A glycine sits in a loop just past a helix that ends in methionine and tyrosine, and with no side chain of its own it leaves its backbone open to a partner. It belongs to the target, 2'-deoxynucleoside 5'-phosphate N-hydrolase 1 from Patescibacteria bacterium. The binder is a 93-residue helical minibinder.

Target sequence: MKIFVTHSSDIDVKTDLYDPIRNSDFNAQHEIKLPQEFGKETITKEMIQSQDLIIAESSMPSTGSGIELGWADMYGVPIVNIYKKGSKSSSSMRYVTDVHIEYIDTEDMITKLRDYINNHIIM

Starting binder: MSPREELKRALLEAYRAFRELRREAADRRLDRGWTPEHLAEFREANRAGLRVFDRALAGIREGDLTPERAAEIEARFRRELAEIVERFLRLIQ

In silico complex, binder last:
Amino acid sequence: MKIFVTHSSDIDVKTDLYDPIRNSDFNAQHEIKLPQEFGKETITKEMIQSQDLIIAESSMPSTGSGIELGWADMYGVPIVNIYKKGSKSSSSMRYVTDVHIEYIDTEDMITKLRDYINNHIIM
Amino acid sequence: MSPREELKRALLEAYRAFRELRREAADRRLDRGWTPEHLAEFREANRAGLRVFDRALAGIREGDLTPERAAEIEARFRRELAEIVERFLRLIQ
Repeated sequence: MKIFVTHSSDIDVKTDLYDPIRNSDFNAQHEIKLPQEFGKETITKEMIQSQDLIIAESSMPSTGSGIELGWADMYGVPIVNIYKKGSKSSSSMRYVTDVHIEYIDTEDMITKLRDYINNHIIM
Repeated sequence: MSPREELKRALLEAYRAFRELRREAADRRLDRGWTPEHLAEFREANRAGLRVFDRALAGIREGDLTPERAAEIEARFRRELAEIVERFLRLIQ
């Protein structure tokens, strides 16, 4: 399954998001796209529409993430919203998804993502 | 092939077809623009379709899956999915 991760550039993406995902037990089971992993990359509508799931890390605001989520919503690509406890995830996320997961720390984030993926993604 | 593996294969093939149908519906609506009613129906049909797959996956994860139980899961899945397919076909027209 193809999975795309959106996020703000204003978080420590390598430490708090990319490394935990790449070290997870579900990483090898899916084609996971981490858009800034190898430098800046242009993200297109076609790339978004080809995904099976969008994981939206929304702990901090991002215009780029908003555009990508708008594309996903228009194509019906399911979105899971994840955000850290204490952050202000935008209320606009309710317009693009009904799935909202609060996490406490990185380990909790990976556990909850694994559970969601295992229950909703045909492997 | 076991009944579980046969059912998983059937679900994956159906999921790929569902995804293609959803994409076609979205493309038709993007070309004509969205009304609130069309957007609501597209979202509802999509969510309902994804729930059909979730129910079938839950059935697959049950314990020892007999051929009879696998057939029951597939028959319900096919009935539920057929309703979703009709909803998307109406959106494409």

However plausible they look, the structures and binding effects described here are computed, not measured. Each mutant is built on and compared with the reference, the best design up to that point. All changes are in the binder.

## Mutant 1: L11K

L11, in helix 1, only grazes target I122. The predicted effect of L11K is negative. The lysine packs on I122, and binder L12 and R23 gain contacts, but Y15 loses target M1, W34 loses target M74 and F53 loses I122. A charged residue beside this hydrophobic patch may disturb more packing than it adds.

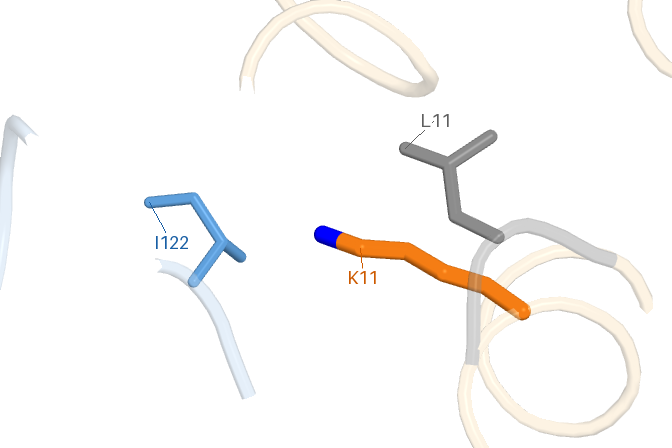
L11K beside target I122, with the old side chain in gray, the new one in orange and the target in blue. The close-ups each come from a single predicted structure, whose polar contacts are dashed; only those that persist from model to model count as bonds in the text.

## Mutant 2: F42Y

F42, in helix 2, lies against target Y75 and G76. Changing it to tyrosine is computed to be strongly unfavorable, and the binder can no longer be placed reliably. The only addition is a hydroxyl, which suggests that the ring has little spare room or no partner for a polar tip.

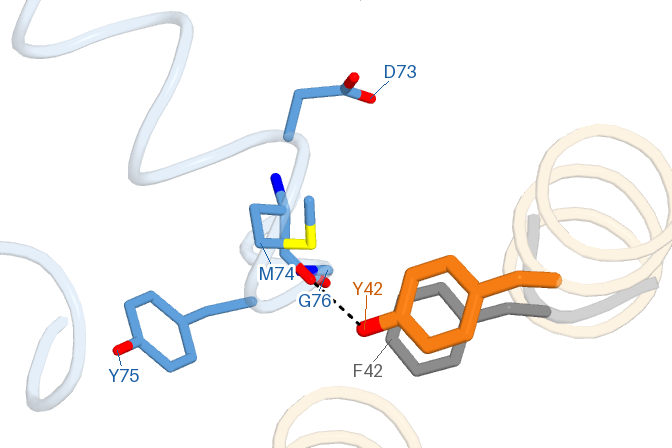
F42Y with target D73, M74, Y75 and G76.

## Mutant 3: R19S, F42P, L57W

R19 forms a salt bridge with target D52 and a hydrogen bond to the backbone of target S50. F42 rests on target Y75 and G76, and L57 on target I122. With all three changed, the modelled interaction gets much weaker and has no dependable geometry. Serine lacks the charge, proline strains helices and tryptophan is bulky, so any could be responsible.

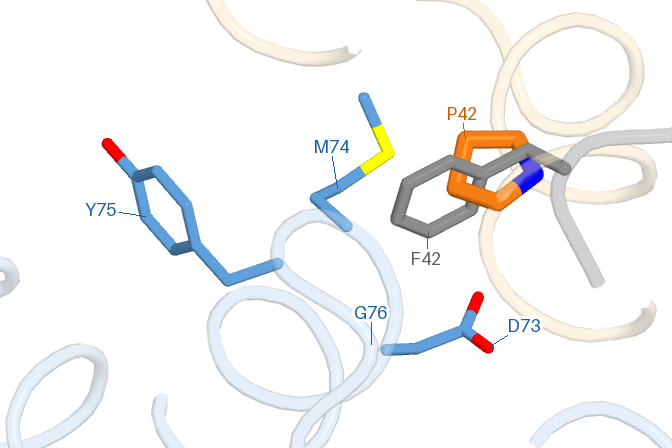
F42P laid onto the reference pose, with target D73 to G76.

## Mutant 4: F53A

F53, in helix 2, packs against target I122. Trimming it to alanine has a large negative predicted effect. A53 still touches I122, and a few contacts appear elsewhere, but binder Y15 loses target M1 and D52, hydrogen bond included. The ring probably helps hold Y15 in position.

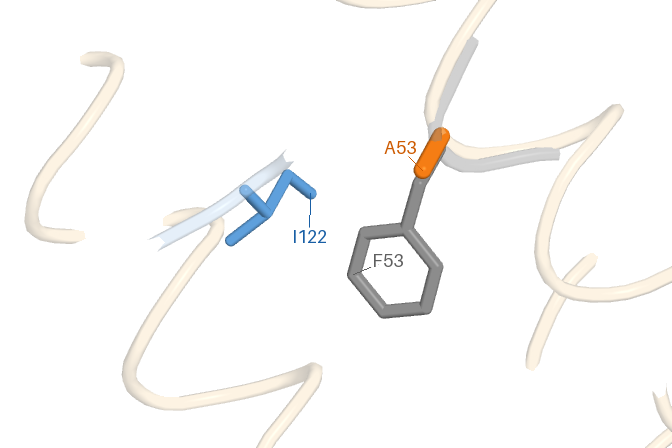
F53A and target I122, with the old binder laid onto the new pose.

## Mutant 5: L11Y, L12A, R22K

L11 brushes target I122 and L12 packs on it, while R22 lies against target G76 and hydrogen bonds to its backbone. The combination is computed to be highly unfavorable, leaving no trustworthy pose. Alanine offers less hydrophobic surface and lysine lacks arginine's flat array of donors, but the three effects cannot be separated.

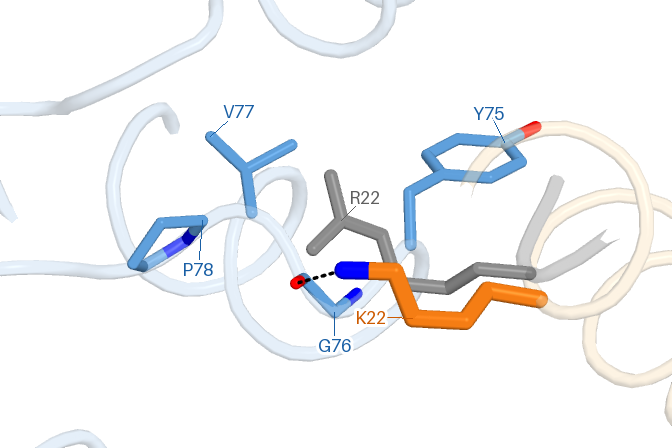
R22K with target Y75, G76, V77 and P78.

## Mutant 6: R23P

R23, in helix 1, makes only glancing contact with target Q49. With proline here, the modelled interaction gets weaker. P23 hardly touches Q49 either, but the binder shifts: its Y15 leaves target M1 and D52 for the backbone of target G76, and its K8 reaches target N118 and I122. Proline probably distorts the helix.

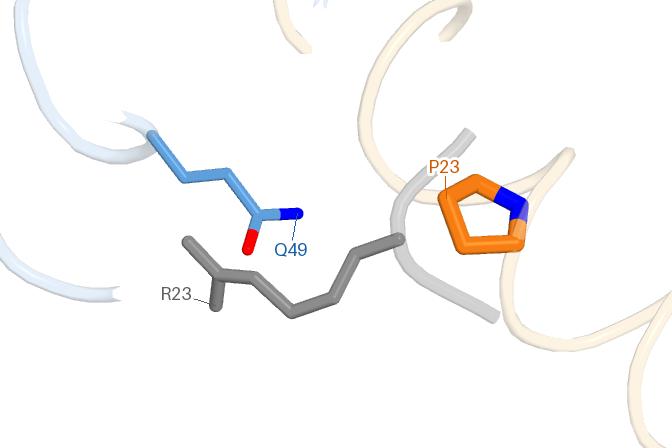
R23P and target Q49, with the old binder laid onto the new pose.

## Mutant 7: R23L, E24R, L39V

R23 skims target Q49, and neither E24 nor L39 has a lasting target contact. The predicted effect of these changes is positive, and the mutant becomes the reference. L23 packs on target Q49 and Y75, while R24 and V39 make no consistent contact. Leucine suits both a helix and the surface of an aromatic ring, making it the likeliest contributor, though it is not tested alone.

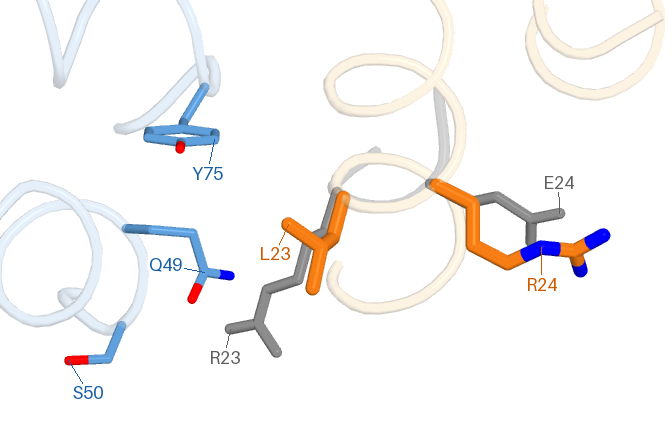
R23L and E24R with target Q49, S50 and Y75.

## Mutant 8: F42R

Arginine replaces the F42 ring that covers target Y75 and G76. This is computed to be very unfavorable. R42 packs on target M74 instead, and the binder moves. Its R16 gains a salt bridge to target D52, but Y15 loses D52 and L12 loses target I122. A flexible, charged chain seems a poor substitute for the flat ring.

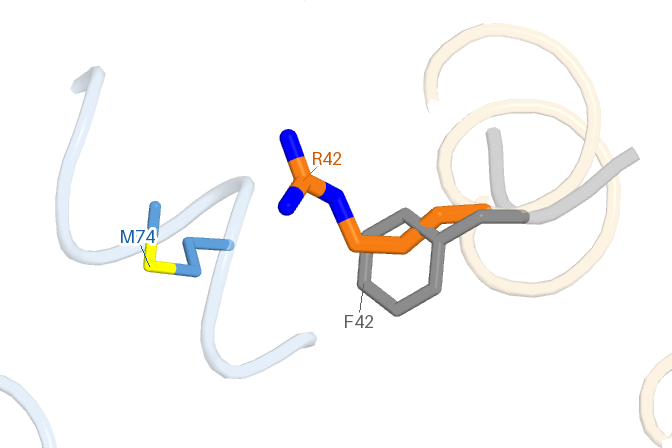
F42R and target M74, with the old binder laid onto the new pose.

## Mutant 9: D27E, R29I, N46Q

D27 and R29 lightly touch target Y75 and M74, respectively. N46 packs on target G76 and hydrogen bonds to its backbone. The modelled interaction gets far weaker in this mutant, and its placement is uncertain. Glutamine's extra carbon might misalign the amide, although the other changes could matter as much.

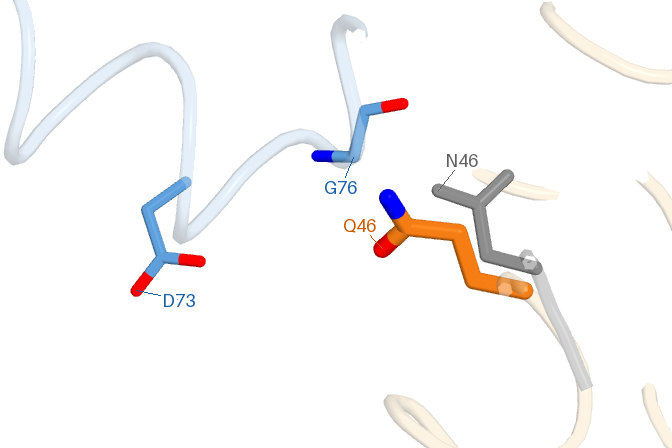
N46Q with target D73 and G76.

## Mutant 10: D54L, L57V, R61Y

These helix 2 residues face the target's C-terminal end. D54 packs on H120, L57 on I122 and R61 on N119, and R61 also hydrogen bonds to the N118 backbone. The predicted effect is strongly negative, with no convincing complex. Losing two charged side chains and shortening the leucine may jointly spoil the fit.

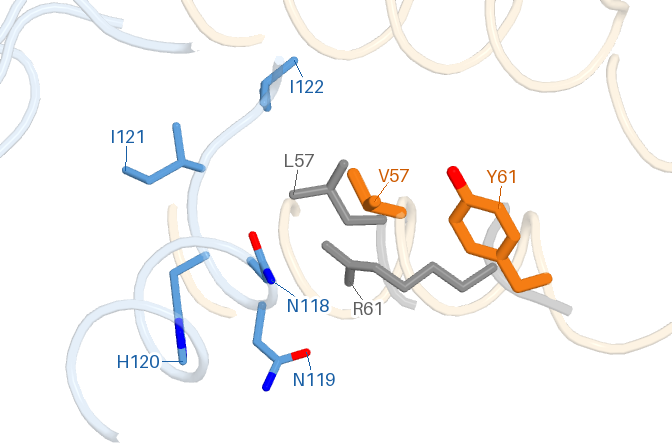
R61Y and L57V laid onto the reference pose, with target N118 to I122.

## Mutant 11: Y15V, R22Y, F53H

Y15 touches target M1, D52 and I122 and hydrogen bonds to D52. R22 now bonds to the backbones of target Y75 and G76, and F53 packs on I122. Replacing all three is computed to be deeply unfavorable, and no reliable pose emerges. Both ends of the site probably suffer, so no single change can be blamed.

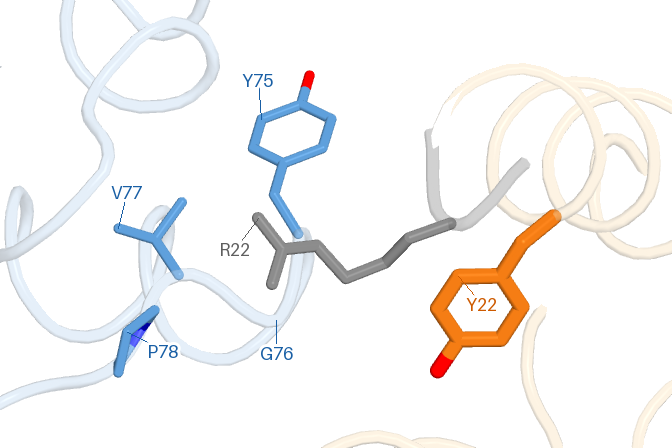
R22Y laid onto the reference pose, with target Y75 to P78.

## Mutant 12: R22Y, L23K, F42Y

All three positions meet target Y75: R22 bonds to its backbone and that of target G76, L23 packs on it and target Q49, and F42 on it and G76. The modelled interaction becomes much weaker, without a credible arrangement. F42Y alone does similar damage in mutant 2 and may be explanation enough.

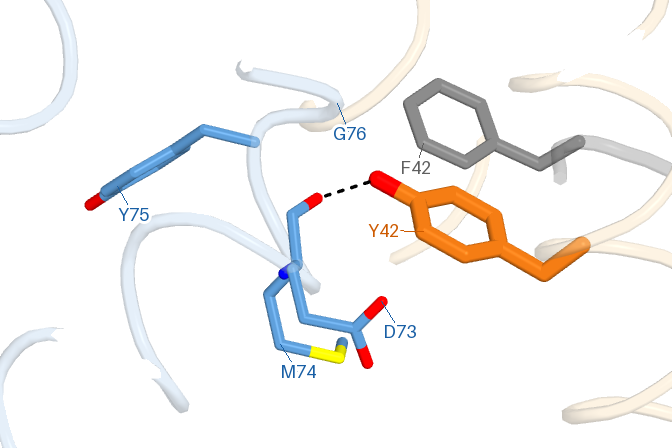
F42Y in this triple mutant, with target D73 to G76.

## Mutant 13: F42L

Leucine takes the place of F42 against target Y75 and G76. A large negative effect is predicted, and the binder's position is unresolved. Hydrophobicity alone appears insufficient, since a branched side chain cannot offer the broad face of a ring.

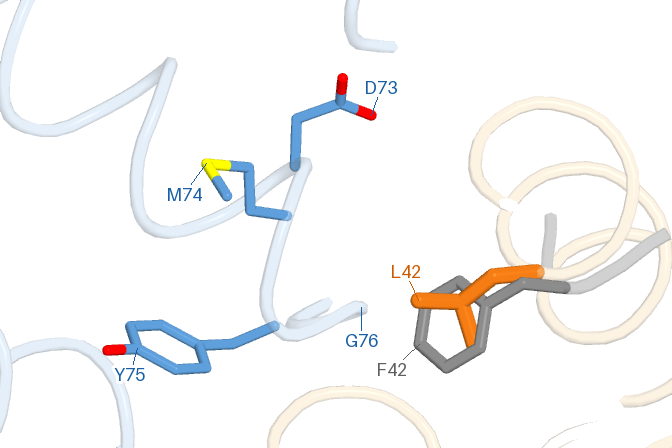
F42L with target D73 to G76.

## Mutant 14: D27I

D27, in helix 1, has only marginal contact with target Y75. Isoleucine here is computed to be strongly unfavorable, and no dependable pose is found. The old contact does not explain so large a loss.

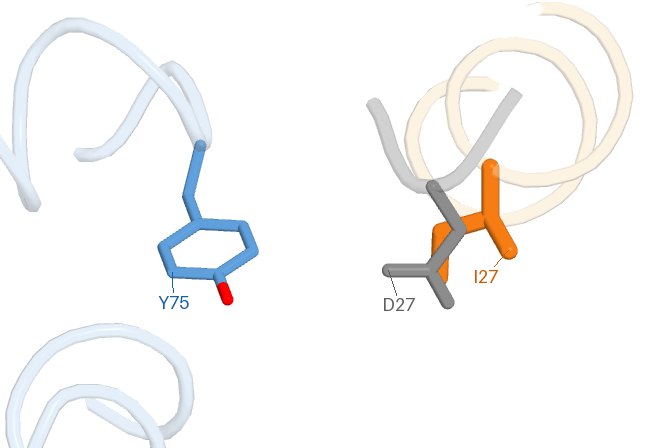
D27I laid onto the reference pose, beside target Y75.

## Mutant 15: R22W

R22 packs on target G76 and hydrogen bonds to the backbone there and at target Y75. With tryptophan, the modelled interaction gets far weaker and the docking is uncertain. A rigid ring with one donor probably cannot match arginine's reach to both backbone carbonyls.

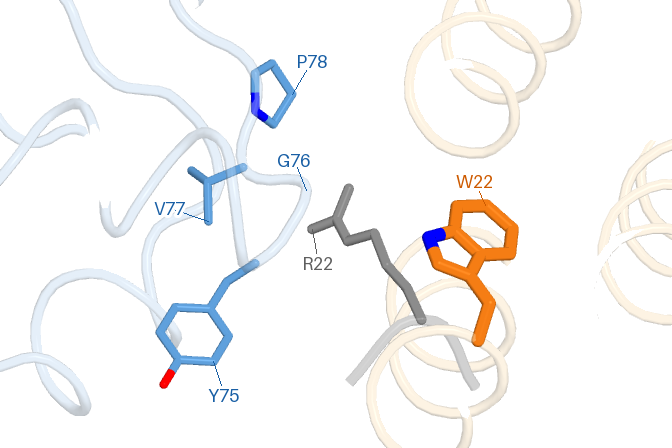
R22W with target Y75 to P78.

## Mutant 16: R19L, F42I, R61N

R19 holds target S50 and D52, F42 covers target Y75 and G76, and R61 meets target N118 and N119. Together, the changes have a strongly negative predicted effect and yield no reliable complex. Leucine cannot form the salt bridge, isoleucine lacks the ring and asparagine is short, so each is a plausible cause.

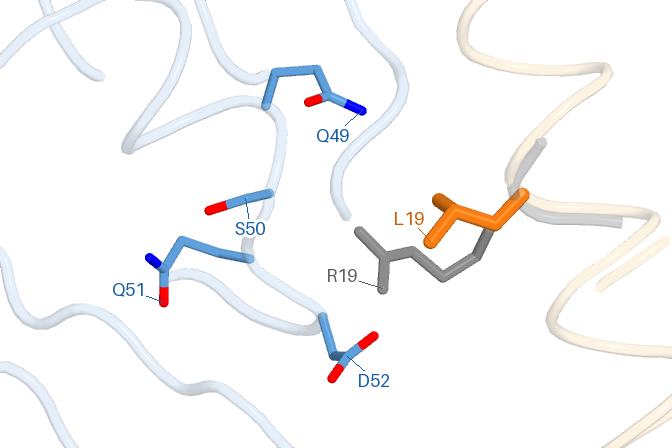
R19L laid onto the reference pose, with target Q49 to D52.

## Mutant 17: F42Y

The F42 ring on target Y75 and G76 gains a hydroxyl, this time alone on the reference from mutant 7. The change is computed to be very unfavorable, again with no trustworthy pose. The same result in both backgrounds suggests a local mismatch.

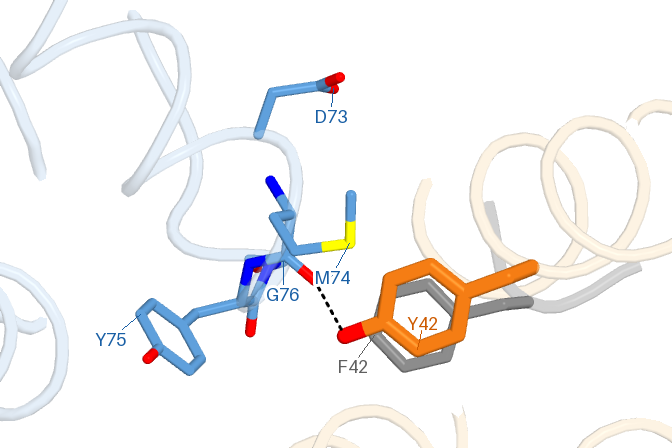
F42Y on the current reference, with target D73 to G76.

## Mutant 18: N46T

N46, in helix 2, sits against target G76 and hydrogen bonds to its backbone. Threonine makes the modelled interaction much weaker. T46 scarcely reaches G76, the hydrogen bond is gone, and binder L23 loses target Y75. Asparagine's length and amide seem well matched to this exposed backbone.

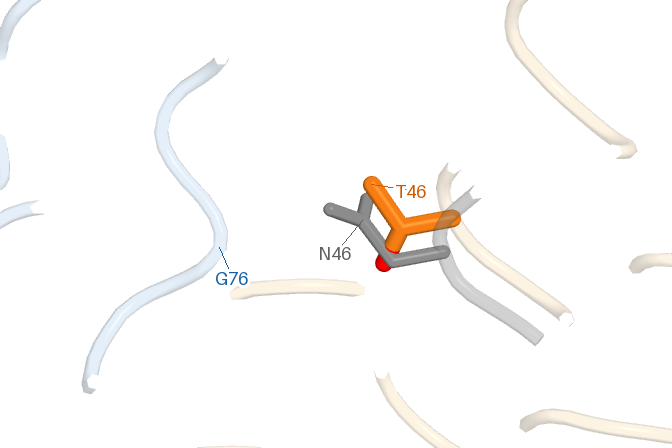
N46T beside target G76.

## Mutant 19: F77A

Binder F77, in helix 3, has no persistent contact with the target. F77A is computed to be favorable and joins the reference. A77 also lacks a steady contact, but binder L57 now packs on target H120 and I121 as well as I122. Removing the ring may let helix 2 settle differently, though the contacts do not establish this.

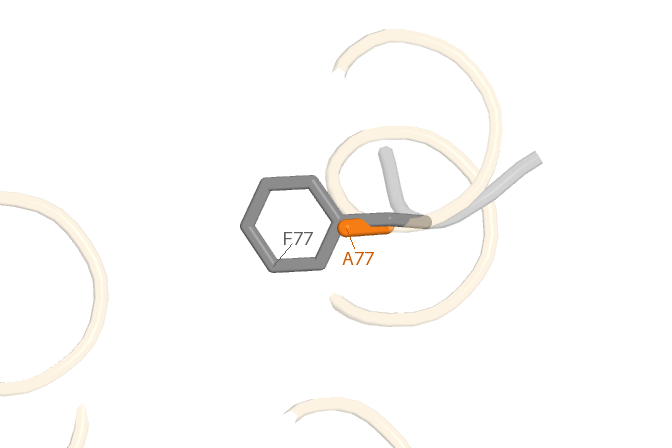
F77A, with no target residue close enough to be drawn.

## What the target wants

The best design overall is mutant 19, which carries R23L, E24R, L39V and F77A. Its modelled interaction is much stronger than that of the starting binder, and its interface is predicted with confidence.

Final binder: MSPREELKRALLEAYRAFRELRLRAADRRLDRGWTPEHVAEFREANRAGLRVFDRALAGIREGDLTPERAAEIEARARRELAEIVERFLRLIQ

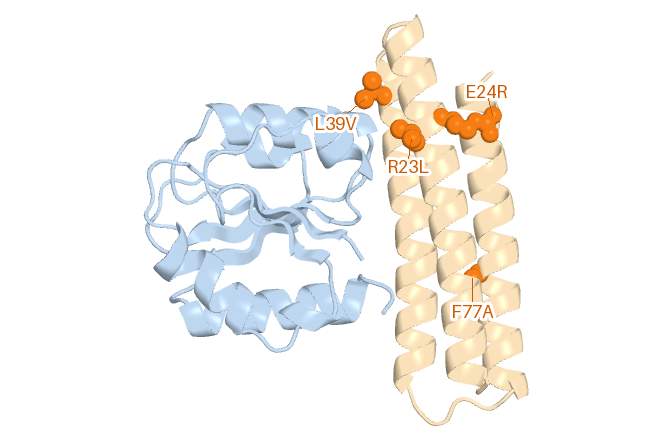
The final complex, with the target in pale blue, the binder in pale orange and the side chains that differ from the start as orange spheres.

Around target Y75 and G76, the predictions favor phenylalanine at binder position 42 for packing, with arginine at 22 and asparagine at 46 for backbone hydrogen bonds. Single changes support all three. Leucine at 23 extends the packing to target Q49, although its evidence comes from a triple mutant.

At the target's C-terminal end, they favor a hydrophobic cluster on I122, made of binder Y15, F53 and L57, with a large ring at 53. Binder D54 and R61 hydrogen bond to target H120, N118 and N119. Binder R19, R43 and R47 form salt bridges with target D52, D73 and D98, respectively, though none is tested alone.

The predictions disfavor every replacement tried at binder position 42, even tyrosine and leucine, along with tryptophan at 22, threonine at 46, alanine at 53, lysine at 11 and proline at 23. Little contact does not make a position neutral: they favor keeping aspartate over isoleucine at 27, and alanine over phenylalanine at 77.